Minibinder design against the ribonuclease P protein component from Acidimicrobiia

The starting design was an 81-residue minibinder that laid two helices and an extended loop across its target, the ribonuclease P protein component from Acidimicrobiia. All structures here were modelled, so every binding effect is a prediction rather than a measurement.

Target sequence: MIWSIRERRAFEQLVRRGSRVRTTTLWCTYALDPAASPPRVAFSIGRAVGPAVVRNRVRRRLRAIVTQLELPPGWWLVGARPTVRKHTFDTLQGEVRSLMEQAR

Starting design: QEFDEEDSEEEVRRFAALLASSYRSSVREDKEPSEDDLQIYLTLFLGYARLSAGEDDGEGEIDYDSDSEEYRAFRAFLRSN

Predicted complex (target, then binder):
Amino acid sequence: MIWSIRERRAFEQLVRRGSRVRTTTLWCTYALDPAASPPRVAFSIGRAVGPAVVRNRVRRRLRAIVTQLELPPGWWLVGARPTVRKHTFDTLQGEVRSLMEQAR
Amino acid sequence: QEFDEEDSEEEVRRFAALLASSYRSSVREDKEPSEDDLQIYLTLFLGYARLSAGEDDGEGEIDYDSDSEEYRAFRAFLRSN
């Protein structure tokens, strides 16, 4: 289960103490916090990824994977580089797992 | 009282200053921020500004335009501070 980021203080925490991890097609900044349970997630998918239909597809895939893999409690900002649109669901899932392993 | 617009602008300016301070810290460590780092800073700014303006859509999605004048102005702001 995940929630959206709806508090300005989440962005302040991400700037002040956020850690950064990346994979080939994803970047991420996060701040772990046991009180932020379920995890709060925002997705950043820029217009260079493609038209809205492509961006919405990438976002739905990322949301499903993040929900299934269950991120640690905290605030999470997950972004995608343009090459993400070429990935299969399984490849993308592997990259999110890699982000989670790095975030430990 | 309803000071939303002026208070919101001041909070956004304060957050922009926080971002600039983070950028300066990275430069002092002899690390030039990558394009990813700049996109992270822009995304953080846009997310904060959206919530401050009451434009939260409840989805937590942040769209940005890396070719926009706002993006270029933000990059220049970070480098000048």

Binder F15, L18 and L19 on helix 1, with L44, Y48 and L51 on helix 2, covered the target helix bearing R8, F11, E12 and V15. Binder I40 and T43 rested on the target's sheet around W27, while D36 and D37 paired with nearby target arginines. In the binder's loop, G60 and I62 hydrogen-bonded backbone to backbone with target F43. This design was the initial reference. Each candidate was built from the current reference and replaced it only if predicted to bind better.

Against the reference, E11->L + R14->E likely tied on binding. Binder E11 had formed a salt bridge with target R8, which leucine only grazed, and binder position 14 had no stable contact before or after. The salt bridge therefore seemed dispensable. Neither mutation was kept.

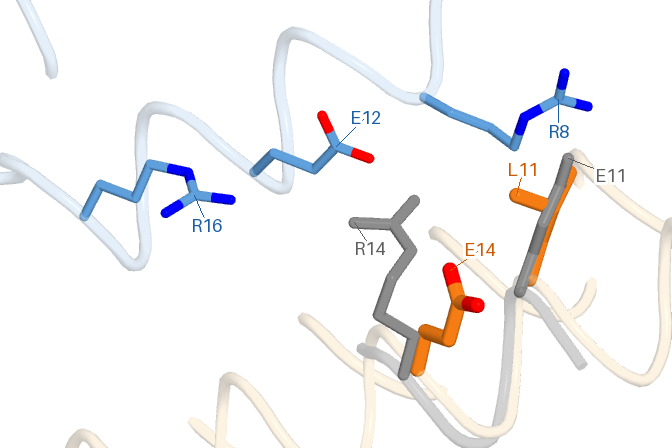
E11->L + R14->E near target R8, E12 and R16, with old side chains gray, new ones orange and target residues blue. Only one of the repeated predictions is pictured each time, with dashes for its possible hydrogen bonds; the text goes by what most predictions agree on, which may be fewer bonds.

The binder was changed by F15->L + D56->M, and predicted binding was impaired. Binder F15 had lain against target F11, E12 and V15, whereas leucine made no lasting contact. M56 in the binder's loop reached target F11, but apparently could not make up for the missing ring. The reference stood.

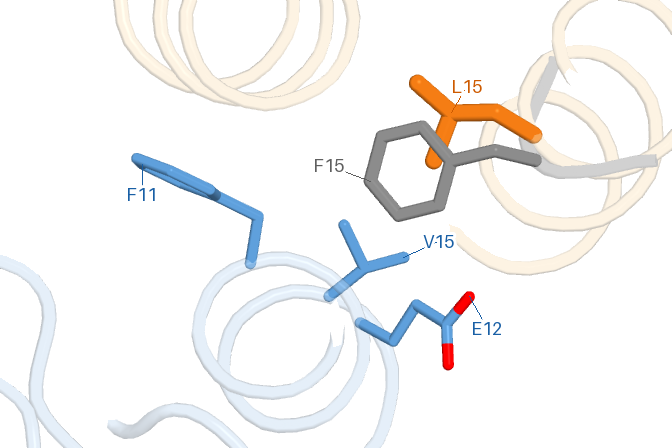
F15->L beside target F11, E12 and V15.

The L51->Y + I62->T candidate sharply reduced predicted binding and was dropped. Tyrosine kept leucine's contacts with target R6 and R8 but lost those with E7 and F11. Threonine hydrogen-bonded to target S4, giving up isoleucine's contact with target F11 and its backbone bonds to F43 and I45. Binder residues 58 to 60 also lost backbone bonds, suggesting that the loop had slipped out of place.

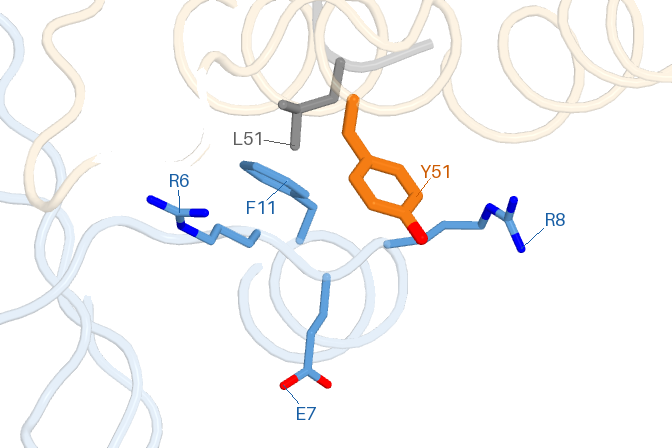
L51->Y among target R6, E7, R8 and F11.

Modelled binding placed E11->P + L19->F far below the reference. Proline lost the salt bridge to target R8, while phenylalanine met target V15 as leucine had. These contacts did not explain so large a drop. Proline, which lacks a backbone amide hydrogen, may have disturbed helix 1, or the larger ring may have fitted poorly.

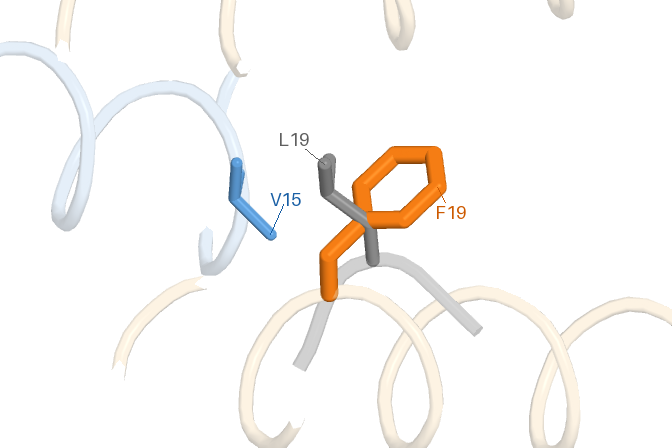
L19->F next to target V15.

The predicted interaction with the target benefited from D37->L + G58->P, which became the reference. Leucine gave up salt bridges with target R20 and R22 for a glancing contact with R20. Proline kept glycine's backbone bond to target S4 and may have stiffened the loop in a useful shape. Binder S26 and Q39 also gained hydrogen bonds to the target while I40 lost some packing, so the source of the gain was unclear.

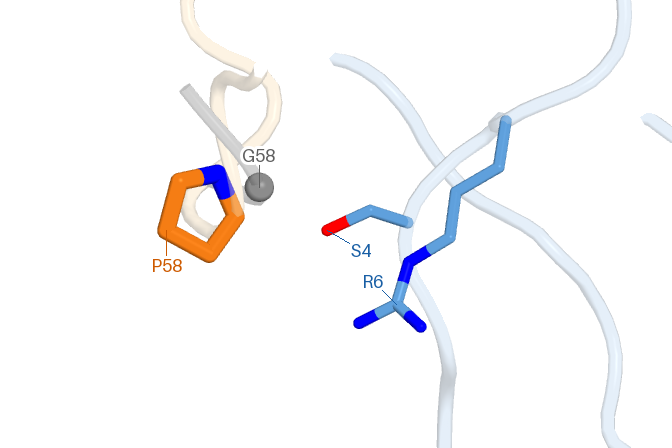
G58->P near target S4 and R6.

Against that reference, L19->I + E61->Y likely won on binding, and both mutations were carried forward. Isoleucine preserved the contact with target V15. Tyrosine surrendered glutamate's salt bridge to target R59 but still lay against that residue and also reached target F43. An aromatic ring plausibly suited a site offering both an arginine and a phenylalanine to lean on. Elsewhere, binder D30 gained a salt bridge with target R20.

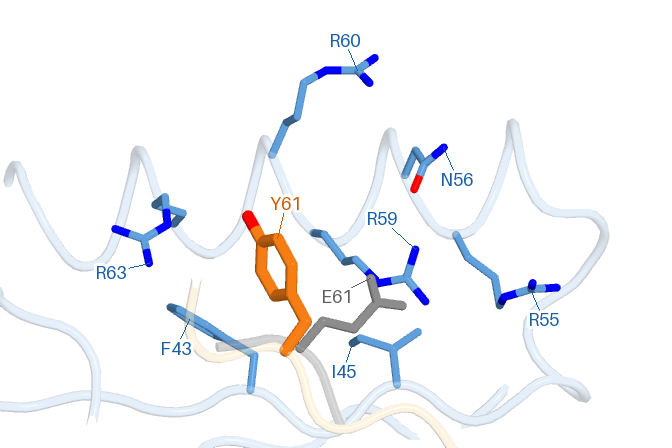
E61->Y with surrounding target residues, including F43, I45, R59 and R63.

The mutations K31->G + Q39->N + T43->S enhanced predicted binding and entered the reference. Binder position 31 stayed clear of the target. Asparagine largely withdrew from target W27, which glutamine had bonded to, and serine kept threonine's hydrogen bond to target S44 but left L77. These reduced contacts did not explain the gain. Smaller side chains may have let the binder settle differently, since its E29 now paired with target R20 and its I62 gained a backbone bond to target I45.

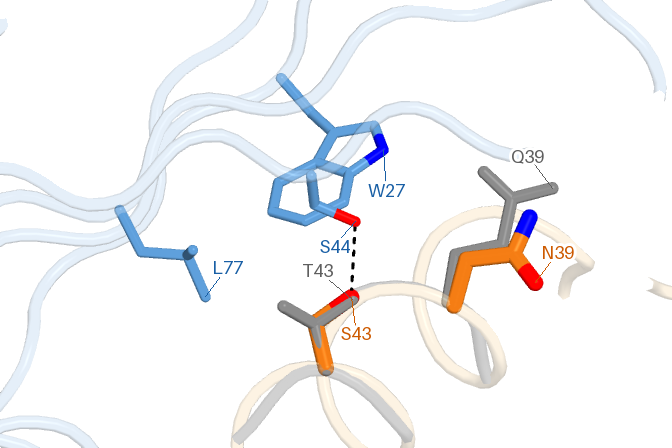
Q39->N + T43->S beside target W27, S44 and L77.

Relative to the updated reference, E11->Y + I40->N + G47->M reduced expected binding. Tyrosine leaned on target R8 in place of the salt bridge, and methionine reached target F11 and A42, where glycine had made almost no contact. Asparagine stayed on target W27 and hydrogen-bonded to T29 but lost isoleucine's contact with R20. Burying a polar amide or crowding helix 2 could each have been costly.

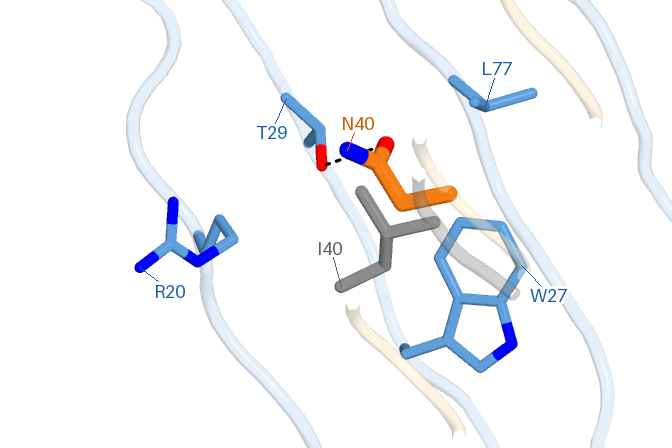
I40->N among target R20, W27, T29 and L77.

The prediction for E11->L + S26->F put it below the reference. Leucine again lost the salt bridge to target R8, and phenylalanine, like serine before it, only brushed target R20. Binder E29 and D30 lost their salt bridges to that arginine, and binder S22 its bond to the backbone of target V15. Since E11->L had been tolerated earlier, the added bulk at position 26 was the likelier cause.

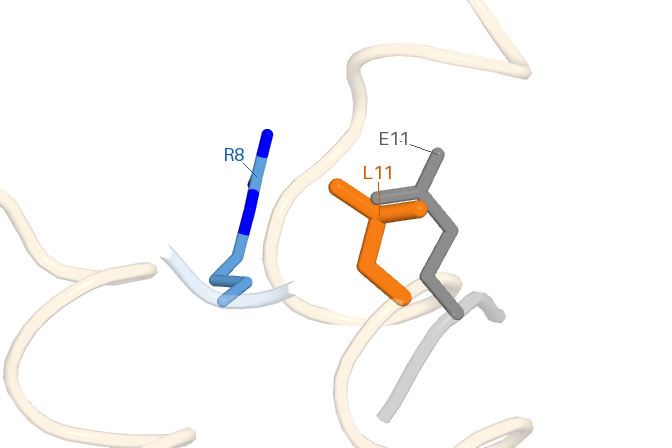
E11->L next to target R8.

The modelled interaction suffered heavily with I40->F + I62->K + S66->T. Phenylalanine added target T29 to the existing contacts with R20 and W27, and threonine lost only a faint contact with target A48. Lysine, however, abandoned isoleucine's packing against target F11 and S44 and its backbone bonds to F43 and I45. A positive charge probably fitted badly in this nonpolar spot on an arginine-rich surface.

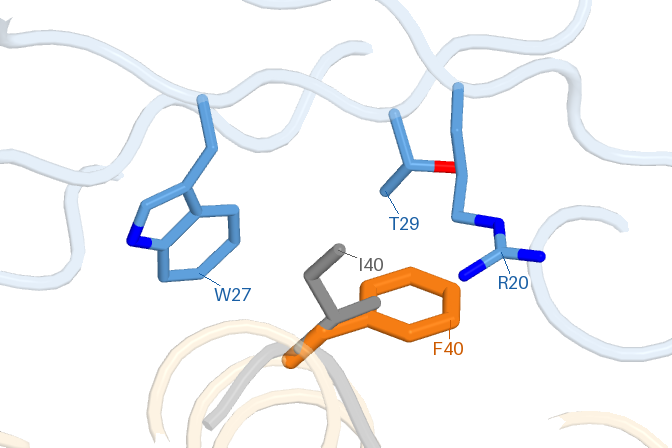
I40->F beside target R20, W27 and T29.

Compared with the reference, F15->M + S26->F likely lost on binding. Methionine covered target F11 and E12 but not V15, which the original ring had also reached. Binder F26 now rested against target R20, yet binder S22, E29 and D30 again lost their polar contacts. Either thinner coverage of the target helix or disruption around R20 could have been responsible.

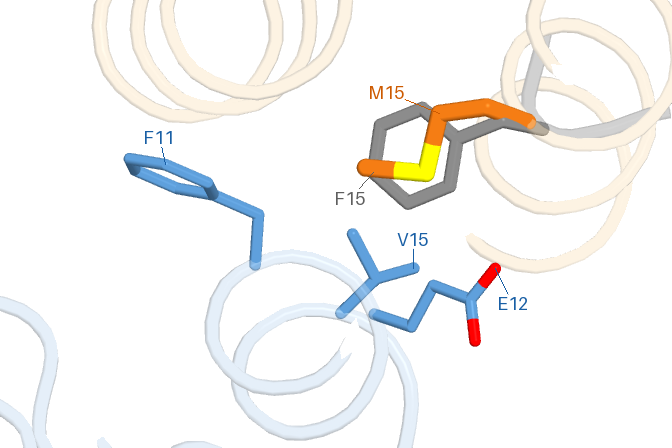
F15->M near target F11, E12 and V15.

The binder was altered by I19->F + D36->E + E59->L, and a large predicted impairment followed. Phenylalanine stayed on target V15, and glutamate kept the salt bridge to target R81 while adding contacts with R22 and W27. Binder position 59 traded backbone bonds to target S4 and R63 for packing against F11, and binder Y61 left target F43. A displaced loop was a plausible cause, although phenylalanine at position 19 had also accompanied an earlier large loss.

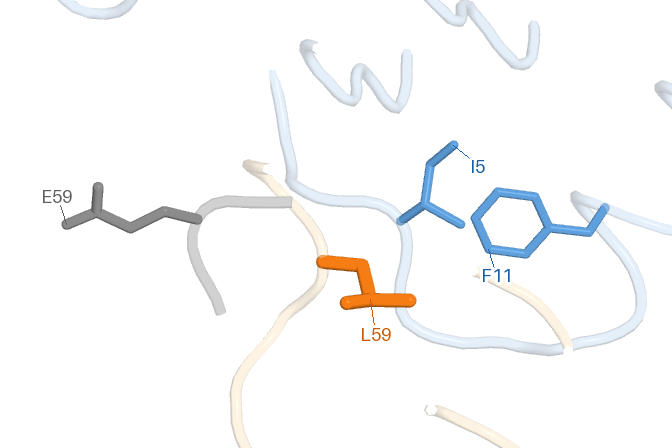
E59->L near target I5 and F11, with the old binder overlaid on the new pose.

The S26->L + L51->S + D56->A candidate lowered computed binding. Binder L26 pressed against target R20, which lost its salt bridges to binder E29 and D30. Binder S51 hydrogen-bonded to the backbone of target R6 and R8 but no longer covered E7 or F11, and alanine removed a salt bridge to target R6. The new hydrogen bonds apparently did not repay these losses.

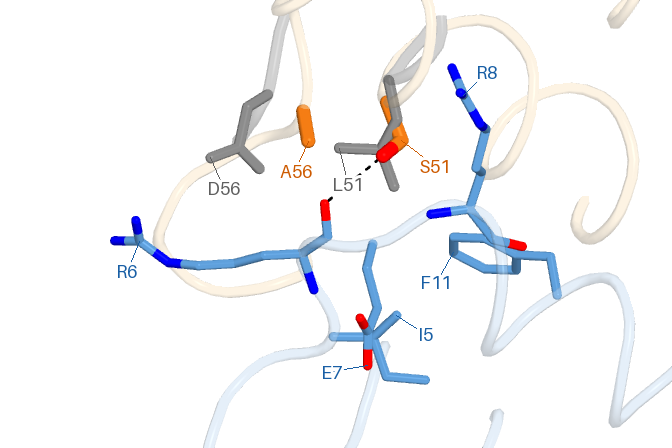
L51->S + D56->A among target I5, R6, E7, R8 and F11.

Predicted binding placed E11->L + L51->I about level with the reference, which was retained. Isoleucine reproduced leucine's contacts with target R6, E7, R8 and F11, suggesting that either aliphatic side chain could fill this site. Target R8 lost both its salt bridge to binder E11 and its hydrogen bond to binder S52 at no evident net cost.

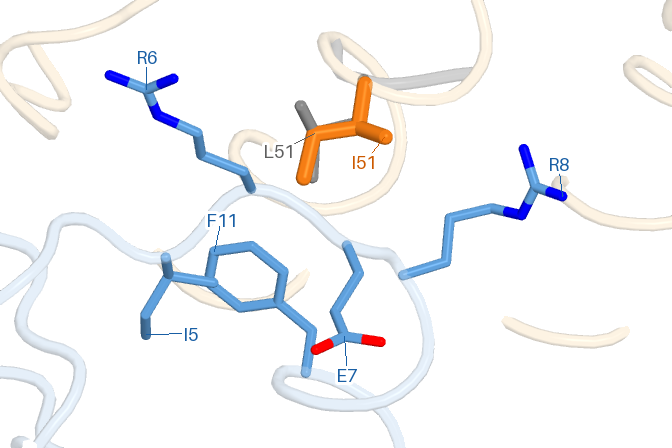
L51->I beside target I5, R6, E7, R8 and F11.

The expected interaction with the target suffered under E2->R + L37->D. Binder position 2 made no stable contact either way. The restored aspartate replaced leucine's packing against target R20 with a salt bridge, while binder E29 and D30 lost theirs. The acidic groups may have competed for one arginine, though adding a positive charge against so basic a target could also have mattered.

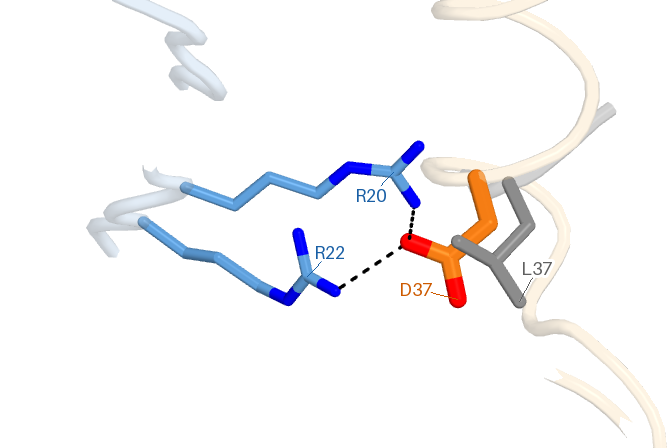
L37->D near target R20 and R22.

Against the reference, L18->H + I40->E + L51->V likely lost on binding. Histidine kept the contact with target V15 but left R16. Glutamate retained target R20 and W27, reached T29 and formed a salt bridge with R20 as binder E29 lost its own. The shorter valine no longer reached target F11. Reduced nonpolar coverage was a reasonable explanation, but no mutation could be singled out.

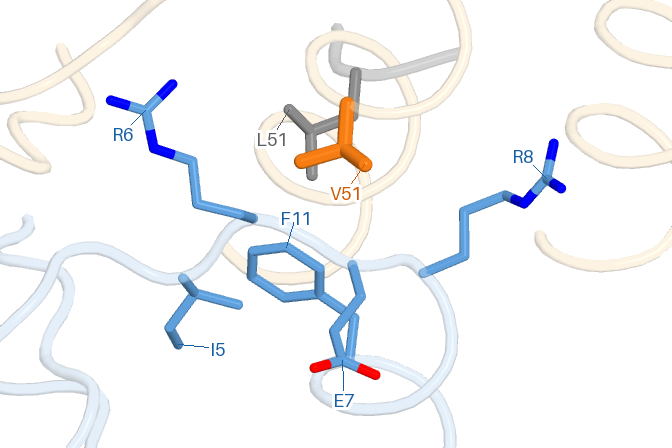
L51->V among target I5, R6, E7, R8 and F11.

Changing the binder by P58->Q + I62->T impaired predicted binding. Glutamine kept the backbone bond to target S4. Threonine this time preserved the backbone pairing with target F43 and I45, but again lost contact with F11. Backbone pairing alone thus seemed insufficient, although removing proline may also have loosened the loop.

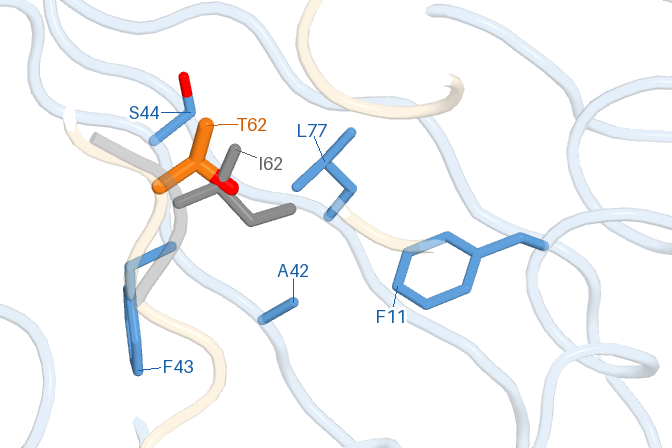
I62->T beside target F11, A42, F43, S44 and L77.

The best design overall carried L19->I + K31->G + D37->L + Q39->N + T43->S + G58->P + E61->Y. It was predicted to bind far better than the starting design, and its interface was modelled with confidence.

Final design: QEFDEEDSEEEVRRFAALIASSYRSSVREDGEPSEDLLNIYLSLFLGYARLSAGEDDPEGYIDYDSDSEEYRAFRAFLRSN

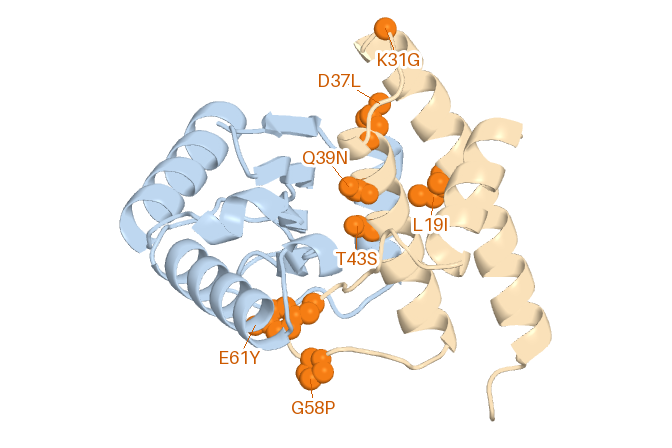
The final complex, with the target pale blue, the binder pale orange and side chains that differ from the start as orange spheres.

The predictions favored nonpolar coverage of target F11 and V15, with phenylalanine at binder position 15, leucine or isoleucine at 19 and 51, and isoleucine at 62. Binder L44 and Y48 shared this patch but were never varied. The favored loop paired its backbone with target F43 and I45 and carried proline at 58 and tyrosine at 61. Around target R20, the preferred arrangement had binder L37 and I40 providing packing, E29 and D30 providing charge, and a small residue at 26. The salt bridge from binder E11 appeared optional.

The predictions disfavored candidates with polar or charged residues at binder positions 40 or 62, large side chains at 26, phenylalanine at 19, proline within helix 1, or replacements at 15 and 51 that covered less of the target helix. Because mutations always came in groups, each of these preferences remained an inference. Extra contacts generally brought no predicted benefit when they came at the cost of the loop's backbone pairing or the packing around target F11.